# Design review: a nanobody against a nucleoside deaminase

The target is a nucleoside deaminase from Paraburkholderia sediminicola, and the binder is a nanobody (VHH).

Target sequence: MTLDIATEPSQLGERDMALLRAAIALADESRRNGHHPFAAIVADEHGNVVASAGNNSMPPEGDPTQHAELVAAAKAARLLTPEALAKCTLFTSAEPCCMCAGAIYWCNIGRVVYALSEHRLLGLTGDHAENPTFSLPCREVFVRGQRHIDVVGPLLEDEAAGSHLGFWS

Starting nanobody: QVQLVESGGGLVQPRGSLRLSCAASGFISDFIMVSWYRQAPGKEREMVSTIFISNRSANYSDSVKGRFTISRDNAKNTVYLHMNSLKPEDTAVYYCNAIGIGRNPWGQGTQVTVSS

Backbone model:
Amino acid sequence: MTLDIATEPSQLGERDMALLRAAIALADESRRNGHHPFAAIVADEHGNVVASAGNNSMPPEGDPTQHAELVAAAKAARLLTPEALAKCTLFTSAEPCCMCAGAIYWCNIGRVVYALSEHRLLGLTGDHAENPTFSLPCREVFVRGQRHIDVVGPLLEDEAAGSHLGFWS
Amino acid sequence: QVQLVESGGGLVQPRGSLRLSCAASGFISDFIMVSWYRQAPGKEREMVSTIFISNRSANYSDSVKGRFTISRDNAKNTVYLHMNSLKPEDTAVYYCNAIGIGRNPWGQGTQVTVSS
């Protein structure tokens, strides 16, 4: 029998849980602004917030590559050295897709904490044209790289799913 | 751009109290979370307390639980850190930070010194 790693809120420190909940709250704000309900925060090893981003994947203001994780990681990479980035955590409202996993990898970010799993997200989005879910776990992307990236999640899935209720139908 | 300005720091005796203020030049309600951080001499900056703006949910580091309280005042567009039972190890520069979409401003800091 294979046990999934169930991460309780107490398995992350209070600071990290607050930052993950902030990413979930930012996803709600992204939705209120007319964007897809996704958001990410990059914080350094001491919890200092370096960058945040919501989704901007729809034209004309954005483009399909502007997922929250990609944008937040890119902002952090412009501000910090690779050595500092390796000690950063990216907190995201949803499990990174393979594109965002690649961006996190190239930006040298060392840790990812995500709330809503891609599996649960697929159940919410179905075959919606604006979010054709790739179904390739970010862990599978990272394991093929040349460095370790620590991945924590899913966490707070019911809370994180709230931003998506009624959005994709 | 919204700017954050901390005030209320100073010199205080052990077991004393202070109230720090984080005032925003724009609307504090445009942010989803405001946090207090501190940086003691020779140490890295660390998160002390957070408050979610919409529901006032608050979190505290273990070192300050039971002694510090974070709160907001929408009428004055301000977040406060009420510090009680102060100890010499609370001596630090205190910074506020806010998080919104694409924005995470920091204040300039206010010095708190707890004499021994």
């Amino acid at each position: 029998m294979t046990l999934d790693i169930a991460t309780e809120p107490s398995q992350l420190g209070e600071r990290d849980m607050a930052l993950l909940r902030a990413a979930i709250a930012l996803a709600d704000e992204s939705r209120r602004n007319g964007h897809h309900p996704f958001a990410a925060i990059v914080a350094d090893e001491h919890g200092n917030v370096v960058a945040s981003a919501g989704n901007n994947s729809m034209p004309p203001e954005g483009d399909p590559t502007q997922h929250a994780e990609l944008v937040a990681a890119a902002k952090a990479a412009r501000l910090l050295t690779p050595e500092a980035l390796a000690k950063c955590t990216l907190f995201t409202s949803a499990e990174p897709c393979c594109m965002c996993a690649g961006a996190i990898y190239w930006c040298n970010i060392g840790r990812v904490v995500y709330a809503l799993s891609e599996h649960r997200l697929l159940g919410l989005t179905g075959d919606h044209a604006e979010n054709p879910t790739f179904s390739l776990p970010c862990r599978e992307v990272f394991v093929r790289g040349q460095r370790h990236i620590d991945v924590v999640g899913p966490l707070l899935e019911d809370e994180a799913a709230g931003s998506h209720l009624g959005f994709w139908s | 751009q919204v700017q954050l300005v901390e005030s209320g720091g100073g010199l205080v005796q052990p077991r004393g109290s202070l109230r720090l203020s984080c005032a925003a030049s724009g609307f504090i309600s445009d942010f989803i979370m405001v946090s207090w951080y501190r940086q003691a001499p020779g140490k890295e900056r660390e998160m002390v307390s957070t408050i979610f703006i919409s529901n006032r949910s608050a979190n505290y580091s273990d070192s300050v639980k039971g002694r510090f309280t974070i709160s907001r005042d929408n009428a004055k567009n301000t977040v406060y850190l009420h510090m009680n039972s102060l100890k010499p190890e609370d001596t630090a520069v205190y910074y506020c930070n806010a998080i919104g979409i694409g924005r995470n401003p920091w204040g300039q800091g206010t010095q708190v010194t707890v004499s021994s």

The site spans a target helix, from E14 to N33, and the neighboring strands and loop, including I41 and H46 through S52. The nanobody's CDR1 and CDR2 face the helix, CDR3 reaches both helix and strands, and framework residues meet the loop and the start of the helix. Numbering is sequential along each chain and follows no antibody scheme.

All structures here are predicted, and every outcome is computed from them rather than measured.

## CDR3 and its neighbors in CDR1 and CDR2

The first variant is N97R/G100T/G102E. Binder N97 grazes target V49, and both glycines make backbone hydrogen bonds to target S52. The predicted binding call is a large loss, and the starting design stays. No reliable pose emerges, so the cause cannot be traced to any one change.

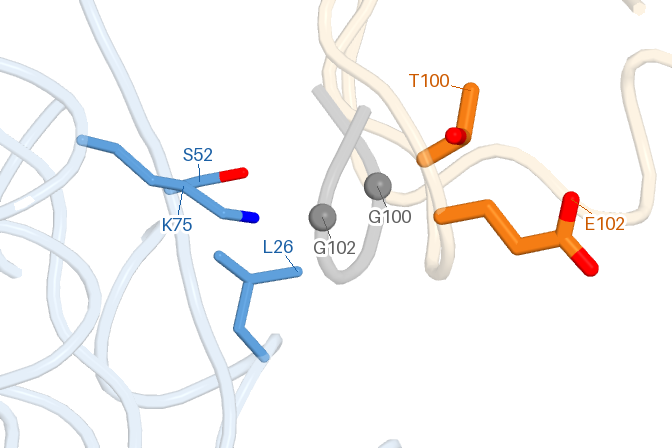
G102E and G100T laid onto the earlier pose near target L26, S52 and K75, with old side chains gray, new ones orange and target residues blue. Here and below, any dashes link polar atoms that lie close in one sampled model; only those that persist from model to model count as bonds in the text.

Next is F52D/N97F/N104V. Binder F52 rests on target R21 and A22, N97 brushes target V49, and N104 lies against that valine and hydrogen-bonds to its backbone. Predicted binding falls sharply, and the complex is too uncertain to read. Losing an aromatic contact and a polar side chain together may contribute.

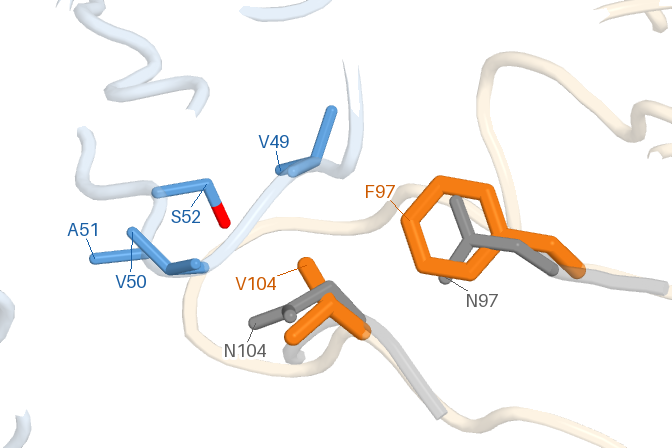
N104V and N97F beside target V49, V50, A51 and S52.

I101N/N104Q changes the isoleucine lying against target E29 and S30, along with the asparagine bonded to target V49. The computed call is strongly unfavorable, again without a trustworthy pose. A polar residue at 101 may cover the helix poorly, or glutamine may be too long for the bond at 104.

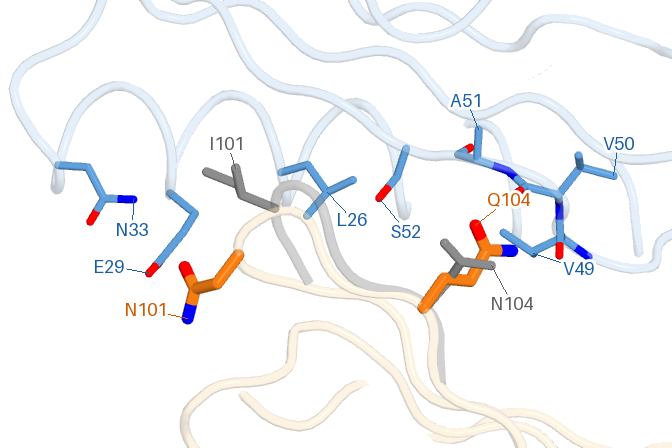
I101N and N104Q laid onto the earlier pose near target L26, E29, N33 and V49 through S52.

I32V/G100H shortens a side chain touching target A22, A25 and L26, and replaces a glycine bonded to target S52. The pair is predicted to be about neutral and is not kept. Binder V32 retains target A25 and L26, while H100 keeps the S52 bond. That bond uses the binder's backbone, which may explain why a side chain is tolerated.

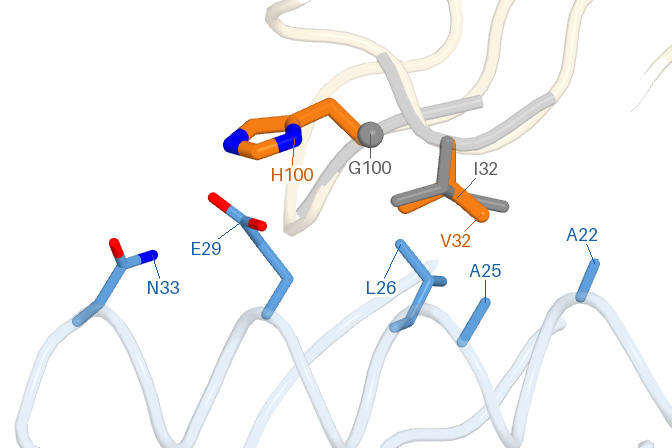
I32V and G100H with target A22, A25, L26, E29 and N33.

F52W/N97V/G100H enlarges the ring on target R21 and A22, and replaces the residues by target V49 and S52. Predicted affinity is far down, with no dependable pose. Since H100 is tolerated in the previous variant, suspicion falls on the other two changes.

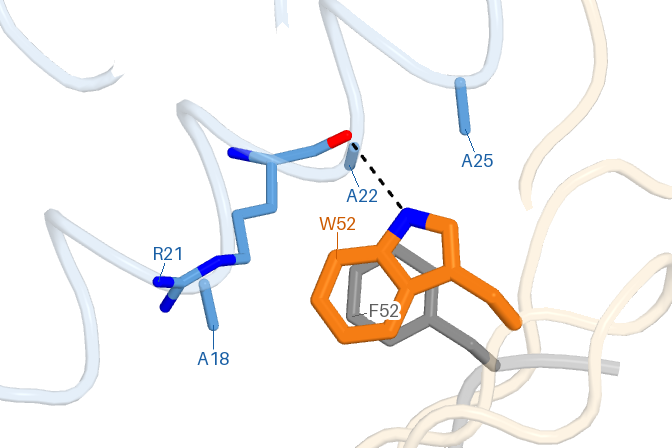
F52W beside target A18, R21, A22 and A25.

N97T/I101T puts threonine at the light contact with target V49 and at the contact with target E29 and S30. The modelled consequence is greatly weakened binding, and the binder cannot be placed with confidence. Every variant that changes N97 fares this way, suggesting a role in supporting CDR3, though it is never changed alone.

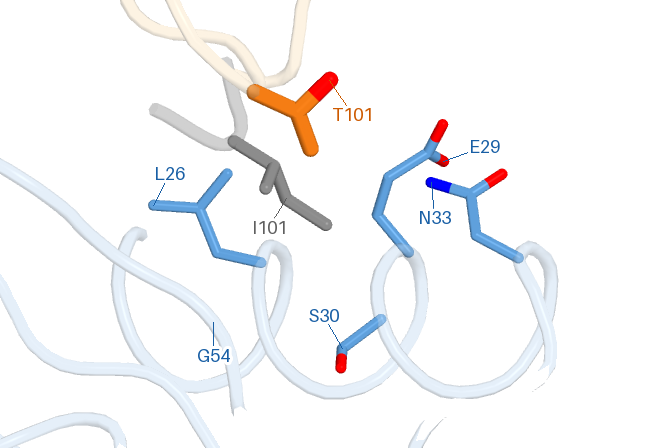
I101T with target L26, E29, S30, N33 and G54.

M33W/F52M/I101F changes three helix contacts: binder M33 on target A22, F52 on target R21 and A22, and I101 on target E29 and S30. The predicted call is a large loss, with no credible pose, and the starting design remains the best so far. The new rings may be too bulky for this face, but the changes cannot be separated.

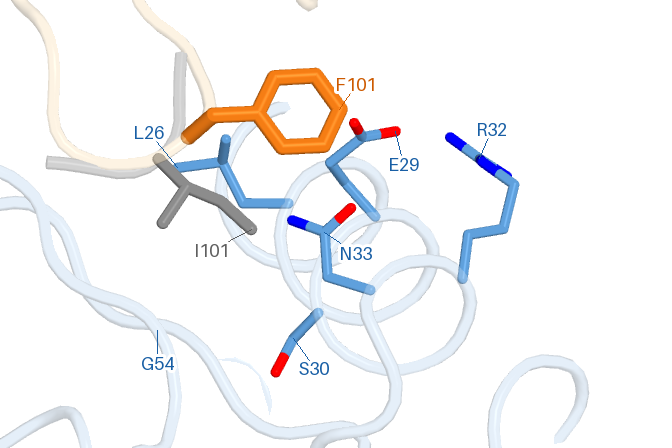
I101F laid onto the earlier pose near target L26, E29, S30, R32, N33 and G54.

## The edges of the site and the helix face

In S57R/G102D, binder S57 has no lasting target contact, and G102 bonds through its backbone to target S52. The variant is predicted to enhance binding and becomes the best design so far. Binder D102 forms a salt bridge with target K75 in place of the S52 bond, while R57 lies against target R21 despite their like charges. Either new contact could help. Glutamate at 102 fares poorly in the first variant, but alongside different changes.

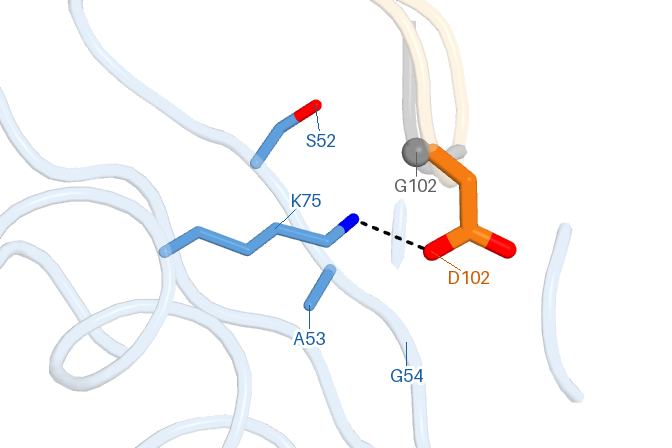
G102D with target S52, A53, G54 and K75.

D30S removes a charge from a CDR1 position with no regular target contact. The computed call is neutral, and the change is dropped. The serine also stays clear of the target, which probably explains the indifference.

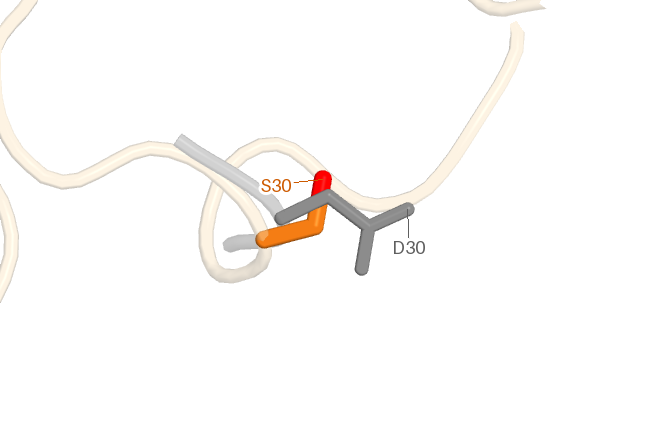
D30S, with no target residue close enough to be drawn.

I32V/F52M/G100L alters the contacts with target A22, A25 and L26, with target R21 and A22, and with target S52, respectively. It is predicted to benefit binding, and all three changes carry forward. Binder V32 keeps all its partners, M52 keeps only target A22, and L100 retains the backbone bond. Binder D102 and R103 gain backbone hydrogen bonds, with target K75 and S52 respectively. Smaller or more flexible side chains may settle better against the alanine-rich helix, though no change is isolated. M52 is evidently not enough by itself to explain the loss with M33W/F52M/I101F.

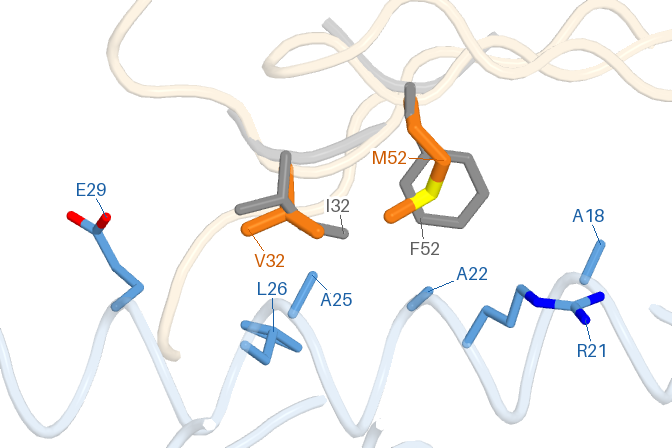
I32V and F52M against target A18, R21, A22, A25, L26 and E29.

## CDR3 along the target strand

L100F replaces the leucine whose backbone bonds to target S52. Predicted affinity is essentially flat, so leucine stays. Binder F100 only skims target L26 and S52, and the bond is gone, suggesting that neither the ring nor the bond matters much.

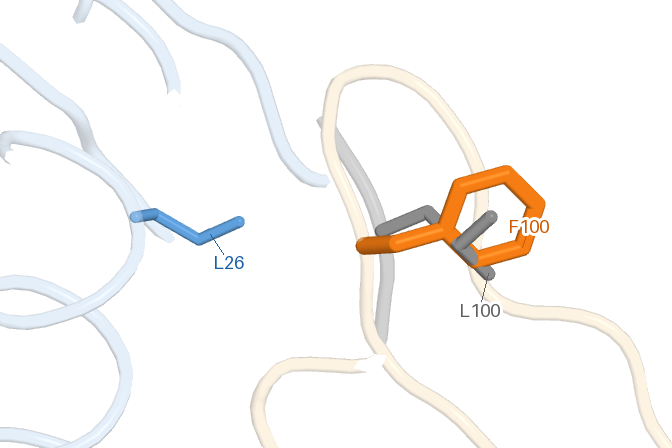
L100F beside target L26.

R103G removes the side chain from another residue with a backbone bond to target S52. The modelled consequence is strengthened binding, making this the best design so far. Yet binder G103 only brushes target S52, L100 and D102 lose their backbone bonds, and I101 loses contact with target G54. The contacts do not explain the gain. Glycine may relieve loop strain, or removing a positive charge near target K75 may help.

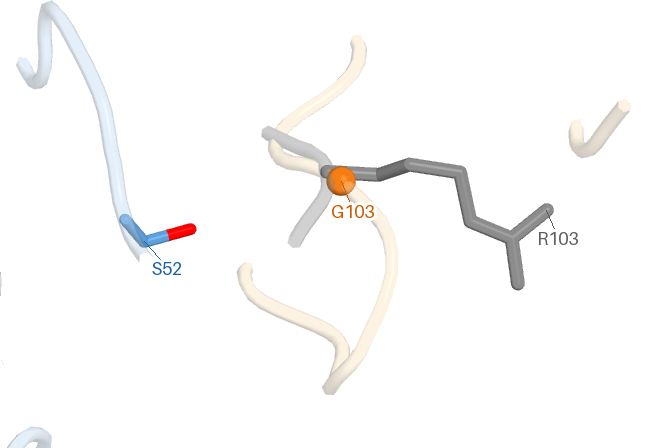
R103G beside target S52.

L100F is now tried with G103 present, where the leucine makes only glancing contact with target L26 and S52. The predicted call is no real change, and leucine stays again. The ring touches the same residues just as lightly. Binder N104 gains contact with target A51 and a hydrogen bond to S52, and binder W106 reaches target V49, without evident benefit.

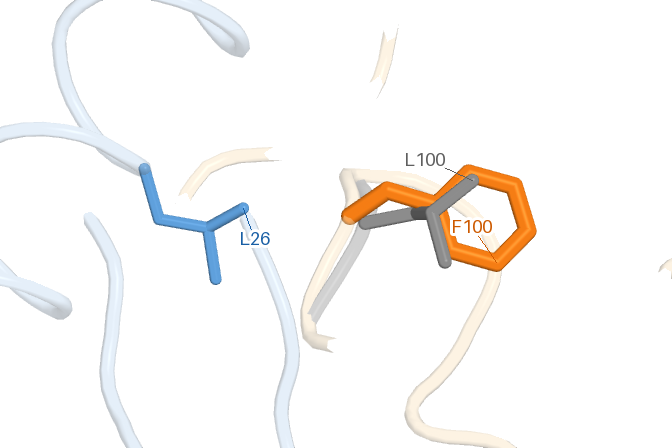
L100F in the G103 design, beside target L26.

I99M/G103E replaces the isoleucine on target L26 and I41 and the glycine skimming target S52. Predicted binding is reduced, and the variant is set aside. Binder M99 additionally reaches target A22 and V49, while E103 hardly engages S52. Binder I101, D102 and N104 gain contacts, including the salt bridge to target K75, but V32 loses target A22 and W106 loses target N48. Methionine may displace its neighbors, or the loop may need glycine's flexibility at 103.

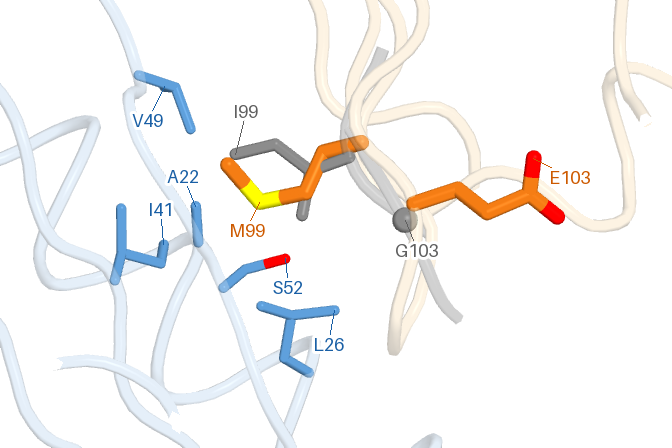
I99M and G103E with target A22, L26, I41, V49 and S52.

N59H/N104Y changes the asparagines resting on target A18 and V49, respectively. The computed call is strongly unfavorable, and neither change is kept. Binder H59 still touches target A18, while Y104 spreads across target V49, V50 and A51 and hydrogen-bonds to the V50 backbone. However, framework R45 loses its hydrogen bonds to target N48. The tyrosine may push the framework off the loop, although H59 could share responsibility.

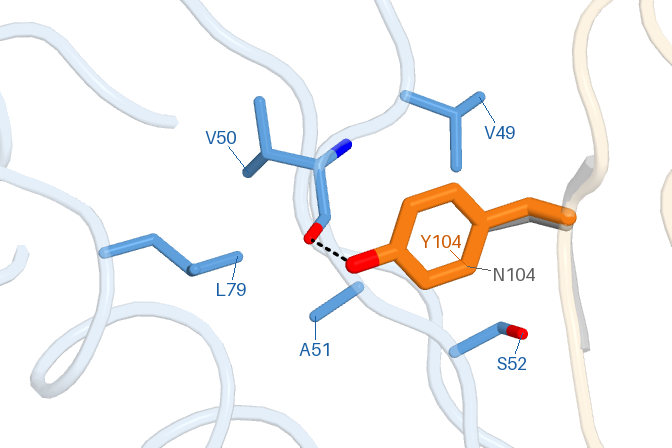
N104Y along target V49, V50, A51 and S52, with target L79 nearby.

## The whole interface

The best design overall carries I32V/F52M/S57R/G100L/G102D/R103G. Its predicted binding is far better than that of the starting design, and its interface is modelled with confidence.

Final nanobody: QVQLVESGGGLVQPRGSLRLSCAASGFISDFVMVSWYRQAPGKEREMVSTIMISNRRANYSDSVKGRFTISRDNAKNTVYLHMNSLKPEDTAVYYCNAILIDGNPWGQGTQVTVSS

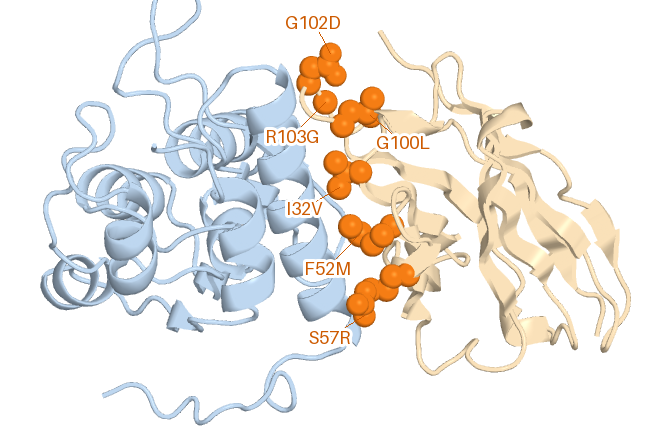
The final complex, with the target pale blue, the binder pale orange and side chains that differ from the start as orange spheres.

On the helix, the predictions favor moderately sized nonpolar side chains. Binder V32, M33 and M52 cover target A22, with V32 also reaching A25 and L26. Binder I99 sits on target L26 and I41, and I101 on target L26, E29 and S30. Toward the helix's start, binder M47 meets target R15 and L19, N59 meets A18, and R57 meets R21.

At the target loop, the favored design keeps its framework contacts: binder Y37 and R45 hydrogen-bond to target G47 and N48 respectively, E44 touches H46, and W106 rests on N48. Beside these, binder N104 lies on target V49.

Within CDR3, the predictions favor glycine at 103 and accept several side chains at 100. Aspartate at 102 is carried along, though its salt bridge is absent from the final model. Avoid replacing binder N97, I101 or N104, and be wary of tryptophan at 33 or 52. Every such variant has much weaker predicted binding, although each also carries other changes. Extra contacts with the target strand are not worth pursuing for their own sake, especially if they cost the framework its hold on target N48.